# Reading a nanobody interface on a Streptomyces leucine-rich repeat protein

The starting design is a 124-residue nanobody that sets all three CDRs against a leucine-rich repeat domain-containing protein from Streptomyces, mostly on its loops. Numbering is sequential along each chain, with no antibody scheme.

Target: MLEYLVLDNTDVVDLQPLRELRCLTFLSAAGTDVLDIADVPESLEQLSLSQTKVSDIARVRSLTSLRRINLDYAPVRDLRPLSDVPTLKYVSLLQAQAGIPEDLELRGVEVNYRSWPAW

Starting nanobody: QVKLEESGGGLVQAGGSLRLSCAASERRVSRNAMAWFRQAPGAEREFVAVIILILGLTYYADSVKGRFTISRDNAKVTVYLQMNNLKREDTAVYFCAVLRNLDRPNIPENMDYWGQGTQVTVSS

In silico complex, binder last:
């Protein structure tokens, strides 16, 4: 059973084939044209969507094992679904396009945030 | 392999304007950043401007802020550099570049692909 999958910088758009990977704990689709994460498996512990076109992250509410998510440079306009993921320990939000829910830091979630390049 | 084609360079009088274009050969570049750098004779390549294509966010070197505008046409994976109020100090070869890892986009060594450059000459 596949537990670890990296699709980074490929031409992948459709994640529907992944819905059957019930043992998958790590998925990175960074630098792809992925728009929709409805089909990512609920078993995921780590999910990277950095530099994707994902804007709607409501699916994370179903990811009952999710500990770490990377949304750097993604056009997510509503981050509130992250508040509904009790297992979450870390989120990366470089150039976040929406307000970061205050409850995350209060619960001890590590939030990696930078709105300006440091140059 | 991504190819970058710059155009729009030329000779212009001080105070004038030019618009540079850079077209990328691959649609996947839309997931990256594109930048303009410039190099005057005898100098190192210096950062001018960058656009994060997914977000449309732009950043500028202090020396060009308020005079230059970087913009995009995502339908063609093309970026533009509108250069207004040009000064003799802006004379350089202007290079388009692509950056896939969006950390520190102002460092030339971090660029993944470079165009061949287009000459801009500002006369007084």
């Amino acid at each position: 059973m596949l537990e670890y999958l990296v699709l980074d910088n490929t031409d992948v758009v459709d994640l529907q084939p992944l819905r059957e990977l019930r043992c998958l704990t790590f998925l990175s689709a960074a630098g792809t044209d992925v728009l929709d994460i409805a089909d990512v498996p609920e078993s995921l512990e780590q999910l990277s969507l950095s530099q994707t076109k994902v804007s709607d992250i409501a699916r994370v509410r179903s990811l009952t094992s999710l500990r770490r998510i990377n949304l750097d440079y993604a056009p997510v306009r509503d981050l509130r679904p992250l508040s509904d993921v009790p297992t979450l320990k870390y989120v990366s939000l470089l150039q976040a396009q929406a307000g970061i829910p205050e409850d995350l830091e209060l619960r001890g979630v590590e939030v990696n945030y930078r709105s300006w390049p440091a140059w | 392999q991504v190819k970058l084609e710059e155009s729009g360079g030329g000779l212009v009088q001080a105070g004038g304007s030019l618009r540079l274009s850079c077209a990328a050969s691959e649609r996947r570049v839309s997931r990256n950043a594109m930048a303009w750098f410039r190099q005057a004779p005898g100098a190192e390549r210096e950062f001018v401007a960058v656009i994060i294509l997914i977000l449309g966010l732009t950043y500028y070197a202090d020396s060009v802020k308020g005079r230059f505008t970087i913009s995009r046409d995502n339908a063609k994976v093309t970026v533009y550099l509108q250069m207004n109020n040009l000064k003799r100090e802006d004379t350089a070869v202007y290079f388009c570049a692509v950056l896939r890892n969006l950390d520190r986009p102002n460092i030339p060594e971090n660029m993944d692909y470079w165009g061949q450059g287009t000459q801009v000459t500002v006369s007084s």

In CDR1, Arg31 forms salt bridges with the target's Asp11 and Asp33. CDR2 lays Ile52, Ile54 and Leu55 around the target's Tyr73 and Pro75, and Tyr59 against its Trp116, Pro117 and Trp119. CDR3 reaches the target's Gln51, Tyr73, Arg114 and Trp119.

All structures and binding outcomes here are computed predictions, not measurements. Each mutant is built from and compared with the template, meaning the best design so far.

## 1. R31F, P105S

With R31F and P105S, predicted binding is reduced. Phenylalanine cannot reproduce Arg31's salt bridges to the target's aspartates, and serine replaces a rigid proline resting on target Trp119. Either could matter, but the mutant has no reliable pose to check.

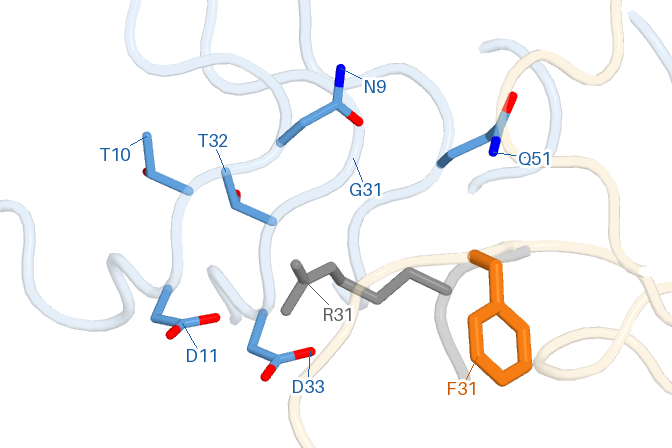
R31F overlaid on the earlier pose near target Asp11, Asp33 and Gln51, with the old side chain gray, the new one orange and target residues blue. These views use one predicted model apiece and draw its polar contacts as dashes; the text follows the consensus of the predictions, so the two can differ.

## 2. L55M, L57V, Y59N, R100Y

Combining L55M, L57V, Y59N and R100Y reduces predicted binding. In the template, Leu55 touches target Tyr73, Pro75 and Gln97, while Leu57 and Tyr59 meet target Gln95. No convincing pose emerges. Smaller side chains at 57 and 59 may leave CDR2 underpacked, though the four mutations cannot be separated.

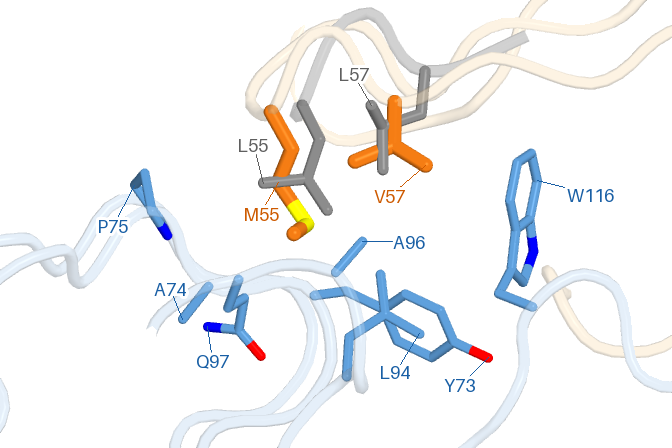
L55M and L57V near target Tyr73, Pro75, Gln97 and Trp116.

## 3. R31K, L55I, L102I, D103G

Predicted binding is sharply reduced by R31K, L55I, L102I and D103G, and the placement is uncertain. Lysine keeps the charge at 31, but glycine removes the acid that pairs with target Arg114. Both leucines contact target Tyr73, where isoleucine's earlier branch may fit less well.

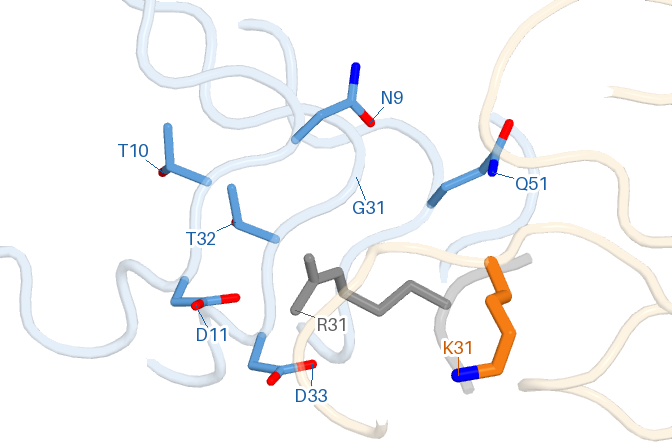
R31K overlaid on the earlier pose near target Asp11, Asp33 and Gln51.

## 4. I54V, R100A, R104N

The mutant with I54V, R100A and R104N has greatly reduced predicted binding. Valine shortens a side chain lying against target Gln51 and Pro75. Arg100 bonds to that glutamine through its backbone, and Arg104 only grazes target Trp119. These contacts hardly explain so large a loss, and there is no dependable new pose.

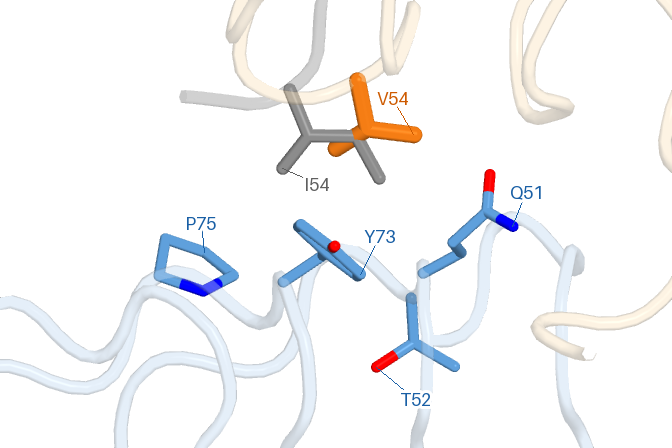
I54V near target Gln51, Tyr73 and Pro75.

## 5. R31M, N32F

R31M and N32F leave predicted binding much reduced, with no settled pose. Methionine is long like arginine but offers target Asp33 neither a charge nor a hydrogen bond donor. Phenylalanine may also crowd target Gln51, which Asn32 only brushes.

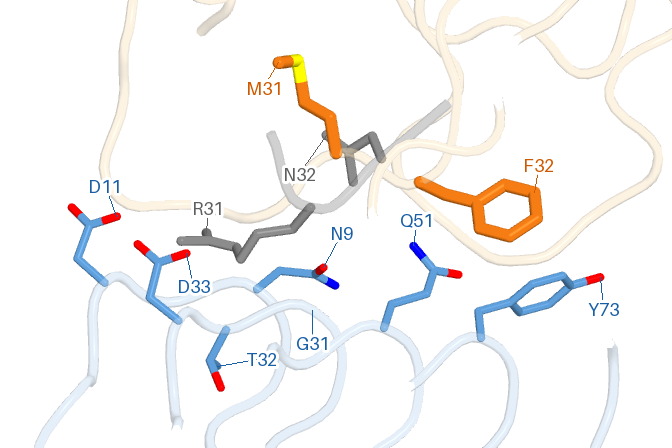
R31M and N32F overlaid on the earlier pose near target Asp33, Gln51 and Tyr73.

## 6. R31E, R100L

For R31E with R100L, predicted binding is strongly reduced. Glutamate would face the target's Asp11 and Asp33, so repulsion is a reasonable suspect. Leucine could in principle keep position 100's backbone bond to target Gln51, but the model cannot place this mutant with confidence.

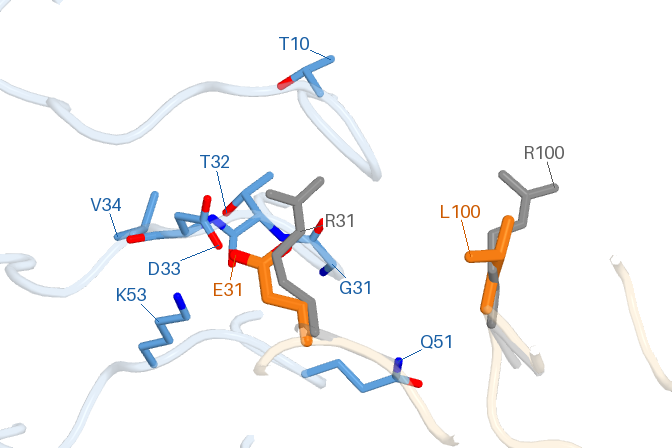
R31E and R100L overlaid on the earlier pose near target Asp33, Gln51 and Lys53.

## 7. Y59G, N101F, R104E, P105V

Y59G, N101F, R104E and P105V together give heavily reduced predicted binding and no trustworthy pose. Glycine leaves nothing to cover the target's Trp116, Pro117 and Trp119, and Pro105, another partner of that last tryptophan, changes too. Lost packing is plausible, although the mutations at the lightly contacting 101 and 104 could also disturb CDR3.

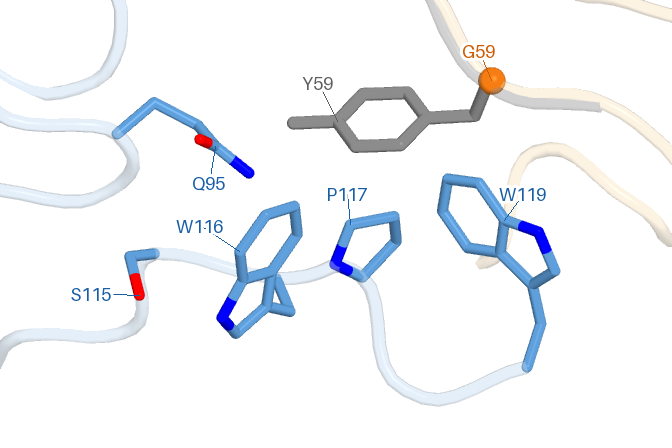
Y59G overlaid on the earlier pose near target Trp116, Pro117 and Trp119.

## 8. R31H, I54W, R100N, L102M

After R31H, I54W, R100N and L102M, predicted binding is severely reduced and the pose is unresolved. Histidine is shorter than arginine and mostly neutral beside the target's aspartates. Tryptophan may be too large for Ile54's place against target Gln51 and Pro75. No single mutation can be blamed.

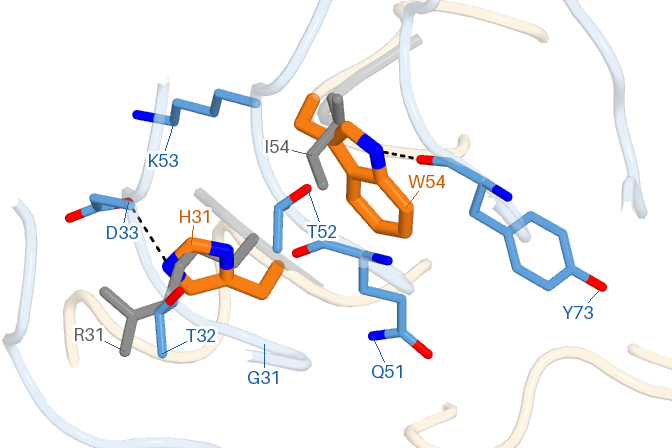
R31H and I54W near target Asp33, Gln51, Lys53 and Tyr73.

## 9. Y59L, N106V

With Y59L and N106V, predicted binding is improved. Leu59 gives up tyrosine's hydrogen bond to target Gln95 but still covers target Trp116, Pro117 and Trp119. Val106 sits against that last tryptophan as asparagine did, and its nonpolar surface probably suits the ring better.

Elsewhere, Leu57 gains target Ala96 and Trp116, and Arg31 loses its salt bridge to target Asp11. Both mutations carry forward into the new template.

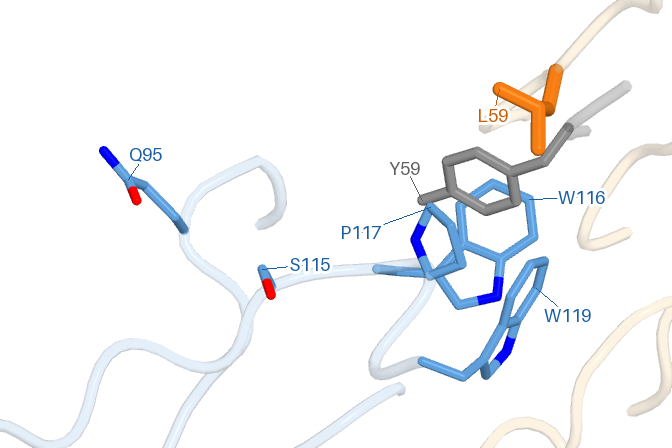
Y59L near target Gln95, Trp116, Pro117 and Trp119.

## 10. R31S, I52L, P105Q

Predicted binding is improved by R31S, I52L and P105Q. Ser31 replaces the salt bridge to target Asp33 with a hydrogen bond and keeps the backbone bond to target Gln51, so a positive charge is not essential here. Leu52 still touches target Tyr73 and Trp116, and Gln105 takes over proline's contact with target Trp119.

New hydrogen bonds from Ser30 to target Lys53 and from Leu102's backbone to target Gln51 may contribute. All three mutations join the template.

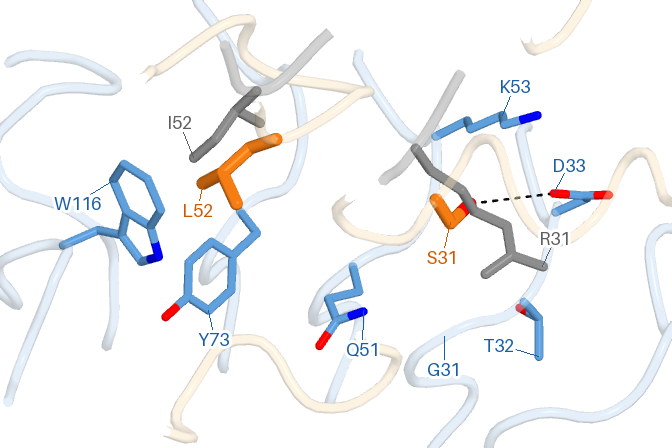
R31S and I52L near target Asp33, Gln51, Tyr73 and Trp116.

## 11. S31R, Q105T

S31R paired with Q105T reduces predicted binding. Arg31 recovers its salt bridge to target Asp33, and Thr105 still meets target Trp119. However, Leu52 loses target Tyr73, Ile54 loses target Gln51 and Leu59 loses target Trp116. Those losses may outweigh the gains, which also include Leu55 reaching target Pro75.

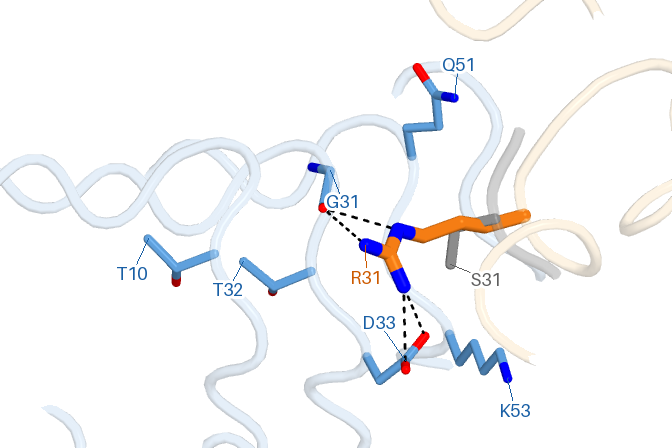
S31R near target Gly31, Thr32, Asp33 and Gln51.

## 12. S31R, L59Y

With S31R and L59Y, predicted binding is essentially unchanged, and the template stays. Arg31 again pairs with target Asp33. Tyr59 adds packing on target Pro117 and a hydrogen bond to the backbone of target Trp116, while Gln105 bonds to the backbone of target Trp119. Losses at target Tyr73 and Gln51 may offset these.

Since mutant 11 also carries Arg31, its poorer result points to Thr105, Leu59 or their combination.

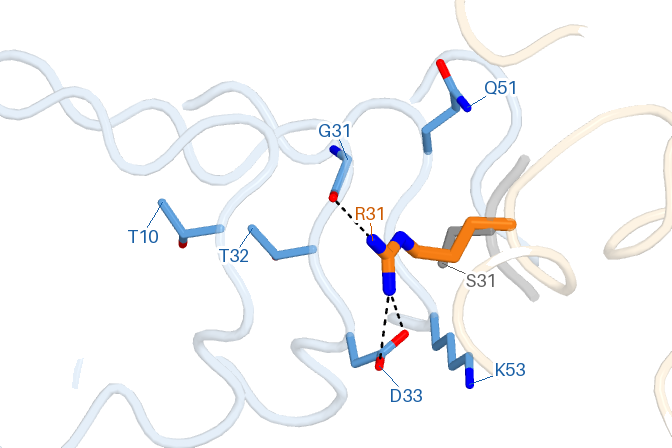
S31R beside target Asp33, Gln51 and Lys53.

## 13. S30P, N32H, L57F, T58V

Introducing S30P, N32H, L57F and T58V drastically reduces predicted binding, leaving no credible pose. Proline removes Ser30's hydrogen bond to target Lys53 and constrains CDR1. Phenylalanine may overfill Leu57's place against target Trp116. Asn32 and Thr58 have little contact to lose, but their replacements could alter the loops.

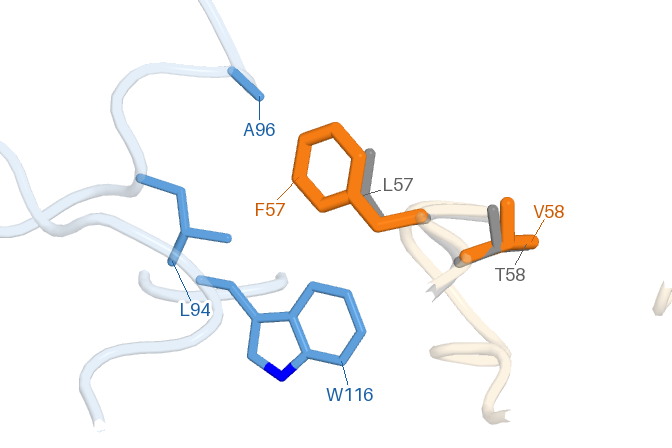
L57F and T58V overlaid on the earlier pose near target Leu94, Ala96 and Trp116.

## 14. S31R, L52I, L59Y, R100N

For S31R, L52I, L59Y and R100N, predicted binding is improved. Arg31 pairs with target Asp33, Ile52 contacts target Tyr73 and Trp116, and Tyr59 lies on target Pro117 and Trp119. Asn100 drops arginine's contacts with target Asn9 but keeps the backbone bond to target Gln51, which gains a hydrogen bond from Asn32.

Mutant 12 already contains Arg31 and Tyr59, so the advantage over it comes from L52I, R100N or both. Perhaps the smaller residue at 100 lets the loops settle around the target's glutamine. This mutant becomes the template.

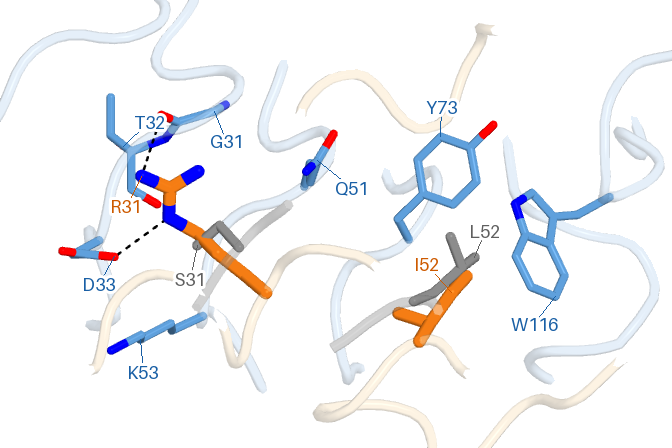
S31R and L52I near target Asp33, Gln51, Tyr73 and Trp116.

## 15. I54P, L102E, R104N

Predicted binding is greatly reduced with I54P, L102E and R104N, and no pose is well defined. Proline could bend CDR2 where Ile54 meets target Lys53 and Pro75. Glutamate puts a charge where Leu102 nestles against target Gln51 and Tyr73, which is probably costly. Arg104 only skims target Ala118.

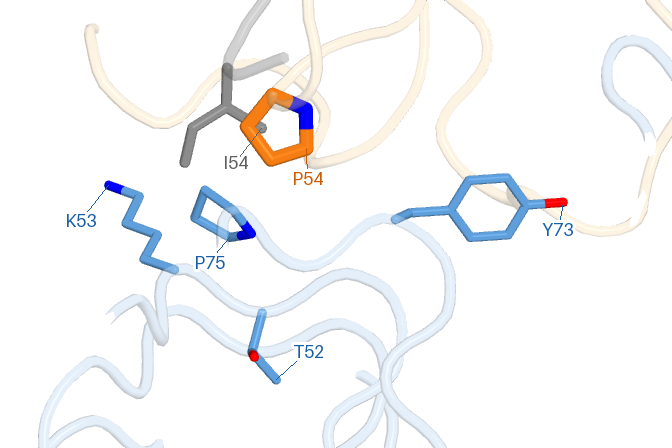
I54P overlaid on the earlier pose near target Lys53, Tyr73 and Pro75.

## 16. I52Y, N100D, Q105V, V106F

The set I52Y, N100D, Q105V and V106F sharply reduces predicted binding. Larger rings may not fit where Ile52 meets target Tyr73 and Trp116, or where Val106 meets target Pro117. Valine at 105 has no polar side chain to offer target Trp119, and Asp100 adds a charge near target Gln51. Without a reliable pose, these remain possibilities.

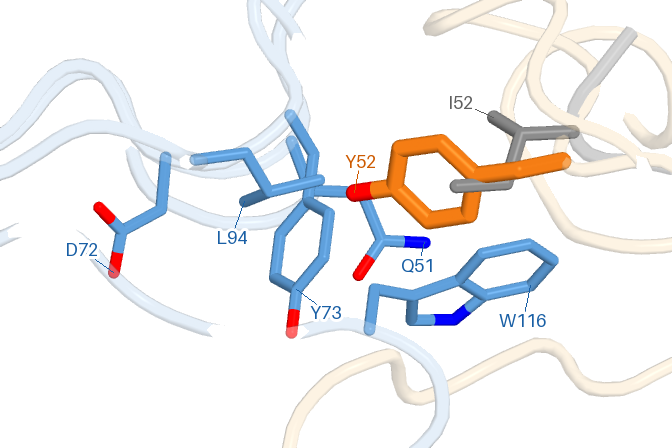
I52Y overlaid on the earlier pose near target Asp72, Tyr73 and Trp116.

## 17. L55F, T58D, N101Y

L55F, T58D and N101Y bring a large reduction in predicted binding, and the placement is doubtful. Leu55 fits against target Tyr73 and Pro75, where phenylalanine may be too bulky. The other two mutations put a charge near target Trp116 and a ring near target Gln51, at positions that previously make only glancing contact.

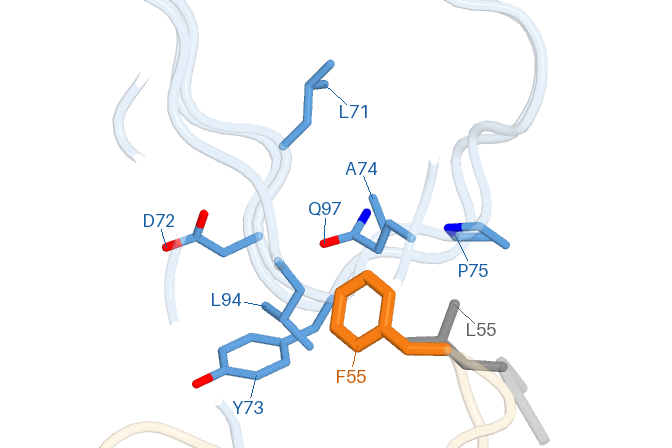
L55F overlaid on the earlier pose near target Tyr73, Pro75 and Gln97.

## 18. R28L, N32S, L57R

With R28L, N32S and L57R, predicted binding is much reduced and no clear pose forms. Arginine at 57 would bring a long, charged side chain into leucine's nonpolar contact with target Ala96 and Trp116. Serine may be too short to keep Asn32's bond to target Gln51, and R28L removes a positive charge just within reach of target Asp33.

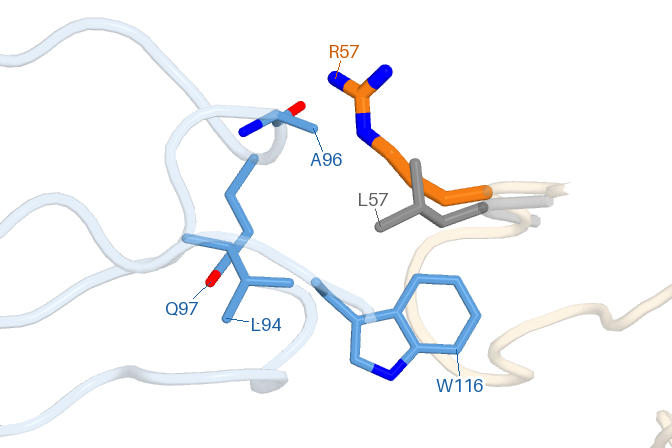
L57R overlaid on the earlier pose near target Leu94, Ala96 and Trp116.

## What the target wants from a binder

The best design is mutant 14, with a confidently modelled interface and predicted binding greatly improved over the start. After the reversions, it differs from the start only by R100N, P105Q and N106V, all in CDR3.

Final nanobody: QVKLEESGGGLVQAGGSLRLSCAASERRVSRNAMAWFRQAPGAEREFVAVIILILGLTYYADSVKGRFTISRDNAKVTVYLQMNNLKREDTAVYFCAVLNNLDRQVIPENMDYWGQGTQVTVSS

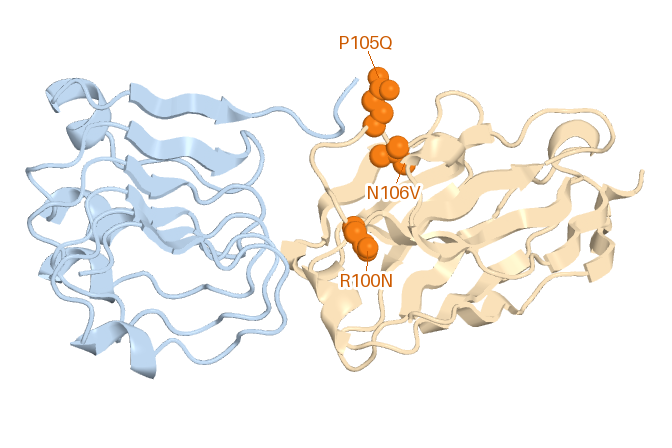
The final complex, with the target pale blue, the binder pale orange and side chains that differ from the start as orange spheres.

The predictions favor medium-sized aliphatic side chains at the center: binder Ile52, Ile54, Leu55, Leu57 and Leu102, spread over the target's Tyr73, Pro75, Ala96 and Trp116. At the target's tail, from Pro117 to Trp119, they favor tyrosine or leucine at binder position 59, glutamine at 105 and valine at 106.

Polar contacts complete the site. Binder position 31 does well with arginine or serine facing target Asp33. Target Gln51 takes hydrogen bonds from binder Asn32 and the backbones of 31 and 100, where asparagine suffices. Binder Asp103 pairs with target Arg114 and bonds to target Tyr73.

The predictions argue against aromatic bulk or new charges in the aliphatic center, an acid or nonpolar residue at binder position 31, a very small residue at 59, and new prolines in CDR1 or CDR2. Every mutant carries several mutations, so these are patterns across combinations rather than proven effects of single residues.